# Case Study: A 63-Residue Minibinder Against a Type-4 Uracil-DNA Glycosylase

Target, type-4 uracil-DNA glycosylase from Candidatus Bathyarchaeota archaeon (possibly one domain of it): MTEKLTKFKELNREIRGCRKCRLWLTRTHALPGEGNTSSKLILIAQAPGYTEDREGKMFIGPSGKKLDELFARVHIDREEIFMTNILRCMLPNYRRPRQDEINACTPYLDKEIELIHPKIIGTLGFVSARYIFKKYGIESELKFPYVCGKIFTVKDKKIIPLRHPAALLYNDSLQKEMIKNYGKLRKLLDSV
Starting minibinder, 63 residues: MELSFYQIFYLIMKLAEKYDDEKKLRKALRELGEKYKDDMDKNGISVDEKGNVHFEDEEKAFN

In silico complex, binder last:
């Protein structure tokens, strides 16, 4: 535990000072993952939004509020899980991430996964699902959104792709479907 | 003058950041959909009568 916390402290220091891709030129803060470093569950989203970038804290913007509503409905506390992103720096003007930015930043994610050794990986959105499917050699067609809520078993891990909570900002009709799929995340947590 | 998918997506997300009230947000999204109907159609984006945004290619909507 002390050694793990020391490794996280050093990793987070590297992340906060990172200049490995172009996004450092437009970010305010680079954001390390947050939460329970002994969690059975990691949730992996795409990148910080404008509020997160400005304030230096994860999932506090409009998407974060929708995520908290989903968590309340399915009985998940932020304090019991670890949350992180594919990219630790904001994407200006909501542009899509470039592959070289993903390649530069995902070694940090790989270290977070290694240190936590989670049994469950949830991906929030297409970009994180695509990376995790490639990382774990899942050959199933990643057809978004049809793949959302399906559970994939790879060795000792369960992988569940989910819609990103930002979807509820532009389409409220997705709420029932998303509560159902996030509820599967609760069921997985209960089964480990 | 012609808006790309990501310029339209930016406008949608800025409205979502601006309006806390769900009714006001849905109204603003309907108005955006009417204003930029041609650009949205070209990019596979639509706004229904309830103010919900639909993407033909959800993979392009960075969520």
């Amino acid at each position: 535990m002390t050694e793990k916390l020391t490794k996280f402290k050093e990793l987070n220091r590297e992340i906060r000072g990172c200049r490995k891709c172009r996004l450092w030129l437009t970010r305010t803060h680079a954001l390390p993952g947050e939460g329970n470093t002994s969690s059975k569950l990691i949730l992996i989203a795409q990148a910080p939004g404008y509020t997160e970038d400005r304030e230096g804290k994860m999932f506090i913007g409009p998407s974060g509020k929708k995520l908290d509503e989903l968590f309340a409905r399915v009985h998940i506390d932020r304090e019991e899980i670890f949350m992180t992103n594919i990219l630790r720096c904001m994407l200006p003007n909501y542009r899509r991430p470039r592959q070289d930015e993903i390649n530069a930043c995902t070694p940090y994610l790989d270290k977070e996964i290694e240190l936590i050794h989670p049994k469950i990986i949830g991906t929030l959105g297409f970009v994180s699902a695509r990376y995790i499917f490639k990382k774990y050699g899942i050959e199933s067609e990643l057809k978004f959104p049809y793949v959302c809520g399906k559970i994939f078993t790879v060795k000792d891990k369960k992988i569940i792709p989910l819609r990103h909570p930002a979807a509820l900002l532009y389409n409220d009709s997705l709420q029932k479907e998303m509560i159902k799929n996030y509820g599967k995340l609760r069921k997985l947590l209960d089964s480990v | 003058m012609e808006l790309s998918f990501y310029q339209i997506f930016y406008l949608i997300m800025k409205l979502a950041e601006k309006y806390d009230d769900e009714k006001k947000l849905r109204k603003a999204l309907r108005e955006l959909g009417e204003k930029y109907k041609d650009d949205m159609d070209k990019n596979g984006i639509s706004v229904d009568e309830k103010g919900n945004v639909h993407f033909e290619d959800e993979e392009k909507a960075f969520n």

Enzymes of this family remove uracil from DNA. The structures and the effects on binding described here all come from computation; none was measured in a laboratory.

The modelled site combined helical and loop segments of the target. Tyr94 and Tyr170 offered aromatic surfaces, Arg96 and Arg163 positive charge, and residues 169 to 172 exposed backbone. On the binder, helix 1 set Phe9, Tyr10 and Met13 against Tyr94, while Glu17 lay on Pro62. On helix 2, the Arg26 side chain hydrogen-bonded to the backbone of Leu169 and Tyr170. Strand 2 (Asn52, Val53, Phe55) ran beside Tyr170 to Asp172, and the C-terminal loop placed Glu58 by Arg163, Glu59 by Phe126 and Phe144, and Phe62 by Gln46.

Each variant below was compared with the parent sequence, meaning the best design up to that point.

1. The first variant carried V53E, in strand 2. Val53 packed on the target's Tyr170, paired with it backbone to backbone, and made a further backbone hydrogen bond to Asn171. The substitution is predicted to diminish binding greatly, and the parent sequence was kept. Glu53 could not be placed reliably, so no new contacts can be described. A likely reason is that a charged side chain is a poor replacement for a hydrophobic one against an aromatic ring.

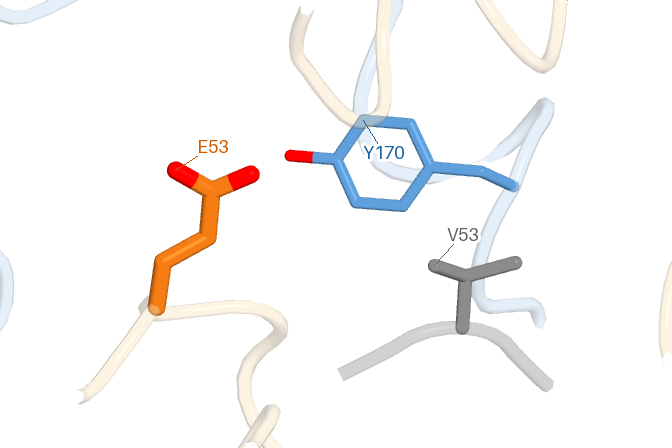
V53E, with the old side chain in gray, the new one in orange and the target's Tyr170 in blue. Dashes in these pictures mark polar contacts in a single prediction; the description keeps to bonds found in a majority of the models.

2. At the same position, V53I exchanged one branched hydrophobic residue for a slightly larger one, again beside Tyr170 and Asn171. This variant ranked worse than the parent sequence, which stayed in place. Ile53 kept its packing and backbone pairing with Tyr170 but lost the backbone hydrogen bond to Asn171, while the Arg26 side chain gained one to the backbone of Leu168. The extra bulk may have disturbed the strand's fit slightly, though the contacts do not settle the matter.

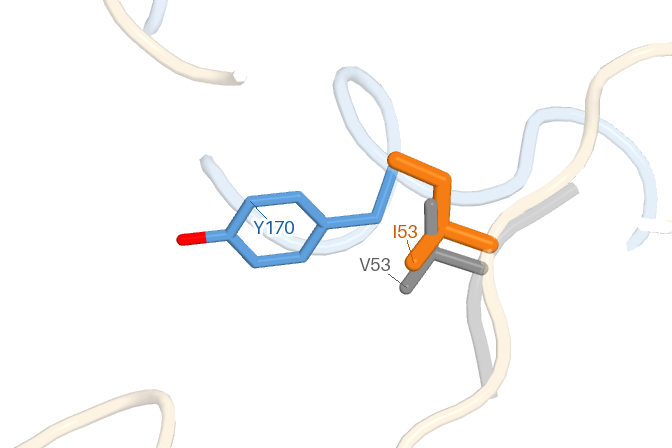
V53I in the starting design, beside the target's Tyr170.

3. N52L altered the neighboring strand residue. Asn52 packed on the target's Asn171, and its side chain hydrogen-bonded to the backbone of Asp172. The variant ranked far worse and was not carried forward. Leu52 still packed on Asn171, but the bond to Asp172 was gone, as were those from Arg26 to the backbone of Leu169 and Tyr170. Leucine's side chain cannot hydrogen-bond, which probably accounts for part of the loss.

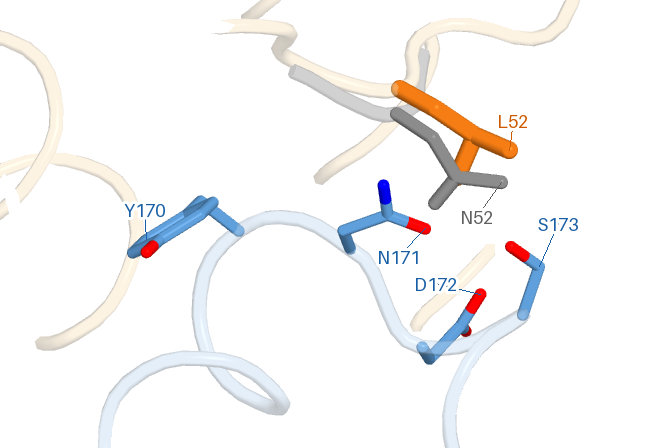
N52L, near the target's Tyr170, Asn171, Asp172 and Ser173.

4. M13K replaced a hydrophobic residue of helix 1 with a positively charged one. Met13 had packed on the target's Tyr94. Here the substitution is predicted to boost binding, and Lys13 entered the parent sequence. The lysine still packed on Tyr94 and added a side-chain hydrogen bond to its backbone. Phe9 moved from Tyr94 to Tyr170, where Ile12 and Ala16 also packed, while Phe55 lost its contact there. Lysine's ability to pair a long aliphatic chain with a polar end may explain the gain.

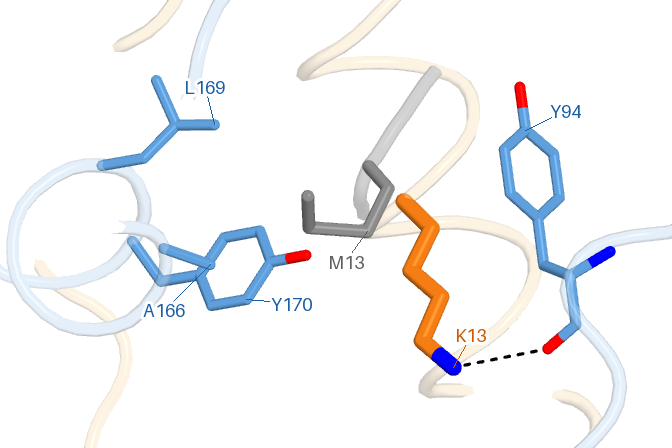
M13K, near the target's Tyr94, Ala166, Leu169 and Tyr170.

5. L29F introduced an aromatic ring on helix 2, where Leu29 only grazed the target's Tyr170. The variant ranked about level with the parent sequence, which was retained. Phe29 packed on Tyr170, and Phe55 regained contact with it. In exchange, Lys13 lost its hydrogen bond to Tyr94, Ala16 its packing on Tyr170, and Asn52 its packing on Asp172. These gains and losses may have roughly cancelled.

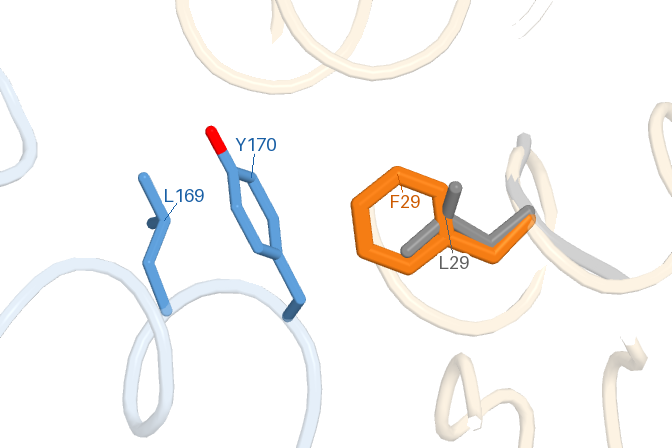
L29F in the parent sequence carrying Lys13, near the target's Leu169 and Tyr170.

6. V53I was then tried alongside Lys13. Val53 was making the same contacts as at the start: packing and backbone pairing with Tyr170, and a backbone hydrogen bond to Asn171. Once more the substitution is predicted to diminish binding, and Val53 remained. This time Ile53 kept both backbone interactions but lost its packing on Tyr170, as did Ala16. The larger side chain may simply have fitted less well in this setting.

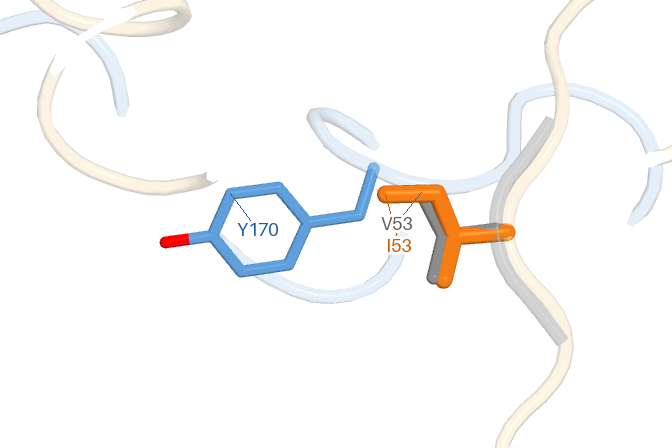
V53I in the parent sequence carrying Lys13, beside the target's Tyr170.

7. F62M changed the C-terminal loop. In the current parent sequence, Phe62 packed on the target's Ala166, Ala167 and Tyr170. The variant ranked worse and was set aside. Met62 touched only Ala167, and Ala16 lost its packing on Tyr170. Methionine is hydrophobic but lacks an aromatic ring, so it probably made a weaker partner for this surface.

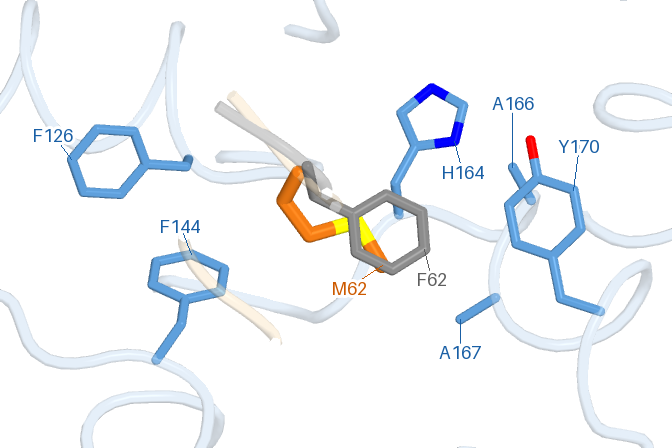
F62M, near the target's Phe126, Phe144, His164, Ala166, Ala167 and Tyr170.

8. E17R reversed a charge on helix 1. Glu17 hydrogen-bonded to the target's Thr51 and packed on Pro62. With arginine there, binding is predicted to diminish, and Glu17 was kept. Arg17 packed on Tyr50 and hydrogen-bonded to Tyr94, and Phe62 gained a backbone pairing with Phe126, but Lys13 lost its bond to the Tyr94 backbone. Two positive side chains one helical turn apart may have repelled each other.

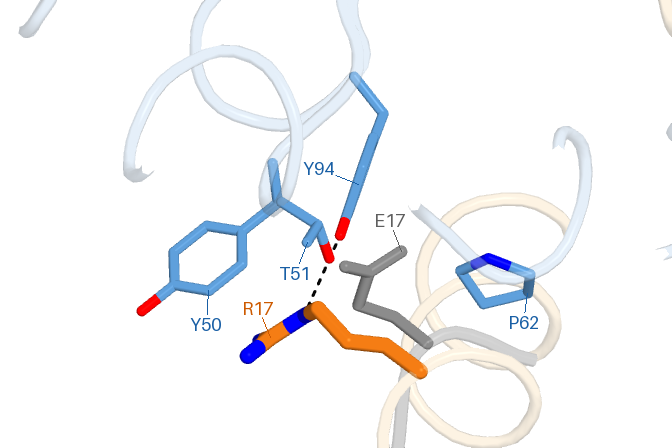
E17R, near the target's Tyr50, Thr51, Pro62 and Tyr94.

9. This variant combined V53I with A61I. Val53 had its usual contacts with Tyr170 and Asn171, whereas Ala61, in the C-terminal loop, had no steady contact with the target. The pair ranked better than the parent sequence, and both substitutions were carried forward. Ile53 preserved all of valine's contacts, and Ile61 lightly touched Gln46, Arg96 and Tyr170. Phe55 packed on Tyr170 and Phe62 on Gln46; Asn52 gained a hydrogen bond to Asp172 but lost its packing there, Lys13 lost its bond to Tyr94, and Ala16 its packing on Tyr170. V53I alone had not helped, so A61I or the combination may matter, but A61I was not tested by itself.

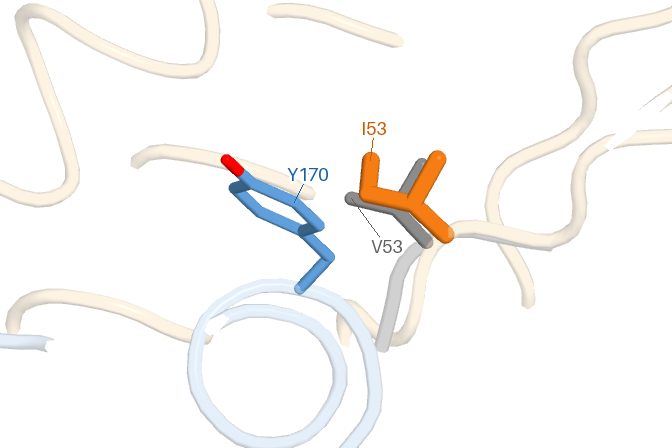
V53I, made together with A61I, beside the target's Tyr170.

10. N63L changed the binder's last residue. Asn63 made backbone hydrogen bonds to Gln46 and Ala47, packed on His164, Ala166 and Tyr170, and hydrogen-bonded to Tyr170. The variant ranked far worse, leaving the parent sequence unchanged. Leu63 only skimmed Gly125, Phe126 and His164. Tyr6 gained a hydrogen bond to Arg96, but Phe62 lost its packing on Gln46, Ala47 and Leu91. Losing a polar side chain at a hydrogen-bonding position is a plausible cause.

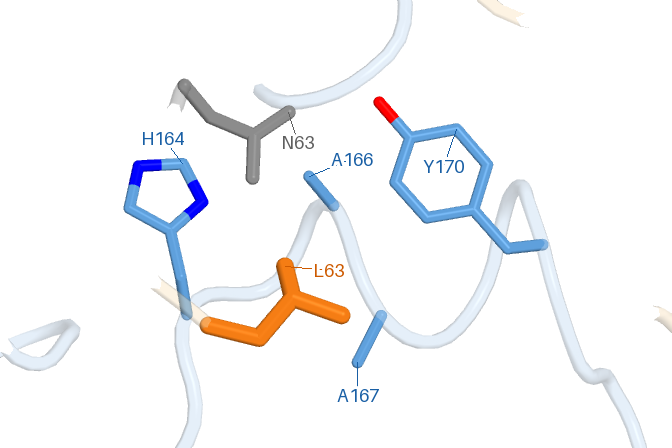
N63L, near the target's His164, Ala166, Ala167 and Tyr170.

11. I61M tested a more flexible hydrophobic residue where Ile61 made only light contact with Gln46, Arg96 and Tyr170. Binding is predicted to diminish greatly, and Ile61 stayed. Met61 actually packed on Tyr170, and Asn63 gained contacts with Arg96 and Phe126. Meanwhile, Ala16 lost Leu169, Glu17 lost Tyr94, and Lys60 lost a backbone hydrogen bond to Arg96. The direct contacts at position 61 do not explain so large a drop.

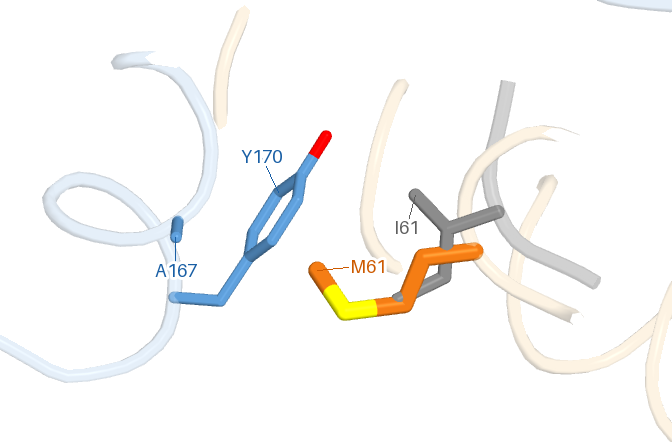
I61M, near the target's Ala167 and Tyr170.

12. E58I removed a negative charge from the C-terminal loop. Glu58 packed on the target's Pro145 and formed a salt bridge with Arg163. The variant ranked far worse and was dropped. Ile58 had no steady contact with the target; Tyr6 lost Arg96, and Phe62 lost Gln46 and Ala47, although Arg26 gained a bond to the Leu168 backbone. An uncharged side chain cannot replace the salt bridge, which is the likeliest reason.

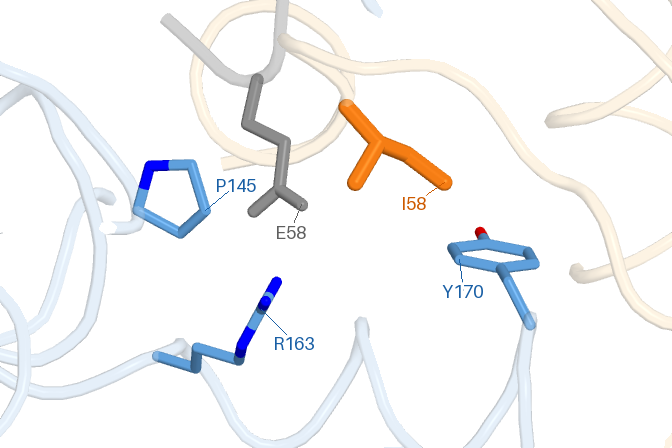
E58I, near the target's Pro145, Arg163 and Tyr170.

13. L29R and N63G were made together. Leu29 brushed Leu169 and Tyr170, while Asn63 held its network around Gln46, Ala47, His164, Ala166 and Tyr170. The double variant ranked far worse, and neither substitution was kept. The Arg29 side chain hydrogen-bonded to the Leu169 backbone, and Gly63 paired through its backbone with Val127. Arg26 gained a salt bridge with Asp172, but Glu22 lost one with Lys66. Glycine's lack of a side chain may have contributed, though the two effects cannot be separated.

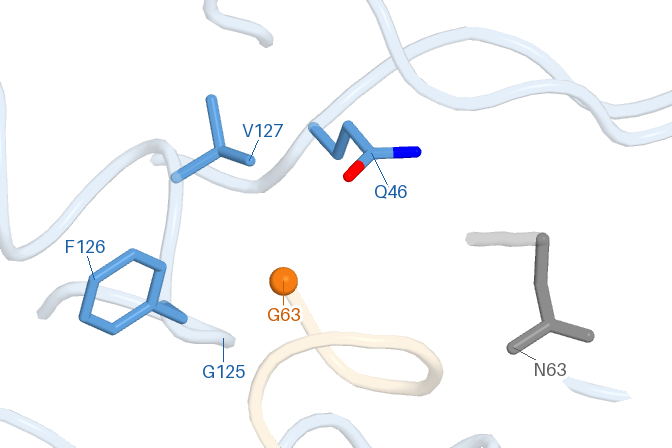
N63G, made together with L29R, near the target's Gln46, Gly125, Phe126 and Val127.

14. R26E and K60Q formed another pair. The Arg26 side chain hydrogen-bonded to the backbone of Leu169 and Tyr170, and Lys60 made a backbone hydrogen bond to Arg96. Together they are predicted to diminish binding greatly, so the parent sequence stood. Neither new residue could be placed reliably. Glu26 would bring negative charge near the target's Asp172, a possible source of repulsion, but the share due to K60Q is unknown.

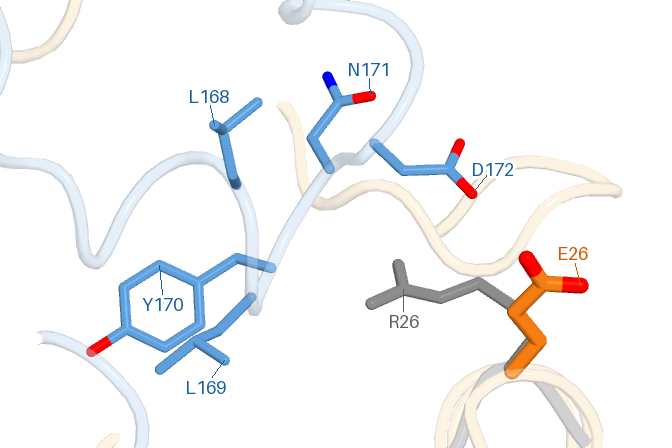
R26E, made together with K60Q, near the target's Leu168, Leu169, Tyr170, Asn171 and Asp172.

15. L29F returned, now in a parent sequence containing Lys13, Ile53 and Ile61. Leu29 still made only slight contact with Leu169 and Tyr170. The variant ranked better and became the new parent sequence. Phe29 packed on Tyr170, Arg26 added a bond to the Leu168 backbone, and Phe62 packed on Arg95 and Arg96 instead of Gln46. Ala16 lost Leu169, and Lys60 its bond to Arg96. Aromatic packing on Tyr170 is a reasonable explanation, but the earlier neutral result suggests that it depends on the surrounding sequence.

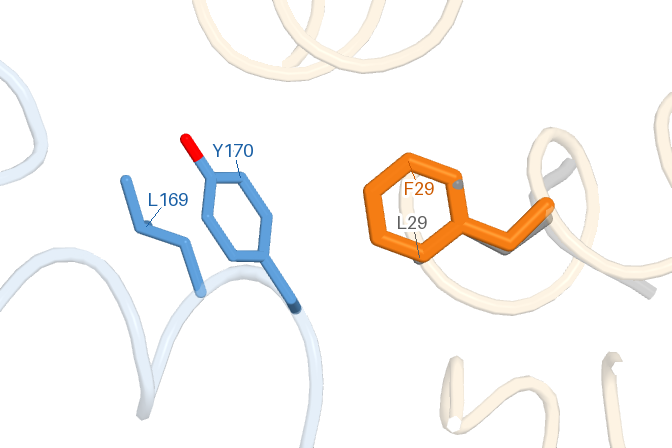
L29F in the parent sequence carrying Lys13, Ile53 and Ile61, near the target's Leu169 and Tyr170.

The last variant is the overall best. It combines M13K, L29F, V53I and A61I, and ranks far better than the starting design.

Final minibinder: MELSFYQIFYLIKKLAEKYDDEKKLRKAFRELGEKYKDDMDKNGISVDEKGNIHFEDEEKIFN

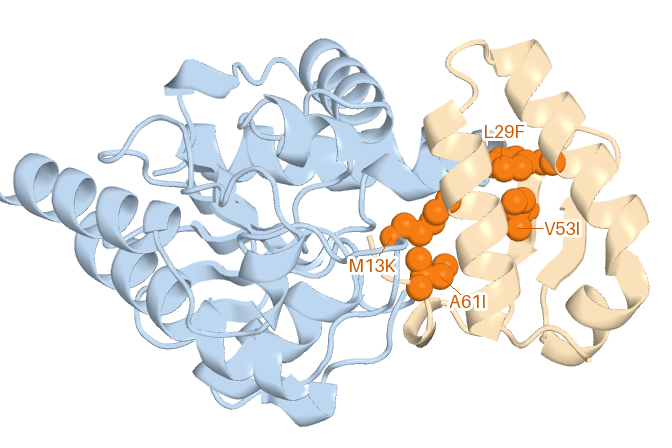
The whole final complex, with the target in pale blue, the binder in pale orange and the side chains that differ from the start as orange spheres.

What this target wants, according to the predictions, is a hydrophobic and aromatic surface around Tyr170, framed by well-placed polar groups. On helix 1, they favor lysine at 13, beside Tyr94, and glutamate over arginine at 17. On helix 2, phenylalanine at 29 suits Tyr170, though its benefit appeared only in the later sequence. Arginine at 26 appears valuable for reaching the backbone of residues 168 to 170; its replacement was tested only alongside K60Q.

In strand 2, position 52 favors asparagine, which can hydrogen-bond to Asp172, over leucine. Position 53 needs an uncharged, branched hydrophobic residue: valine served best until isoleucine arrived together with Ile61. In the C-terminal loop, the predictions favor glutamate at 58 for Arg163, isoleucine over methionine at 61, phenylalanine over methionine at 62, and asparagine at 63. Tyr6, Phe9, Tyr10, Phe55 and Glu59 also make contacts in the final model, but were never varied, so their importance is untested.

The substitutions to avoid are those that put a negative charge at 53, remove the charge at 58, or replace the hydrogen-bonding side chains at 52 and 63 with leucine. More contact at one residue is not enough: Met61 packed on Tyr170, yet its variant ranked far worse.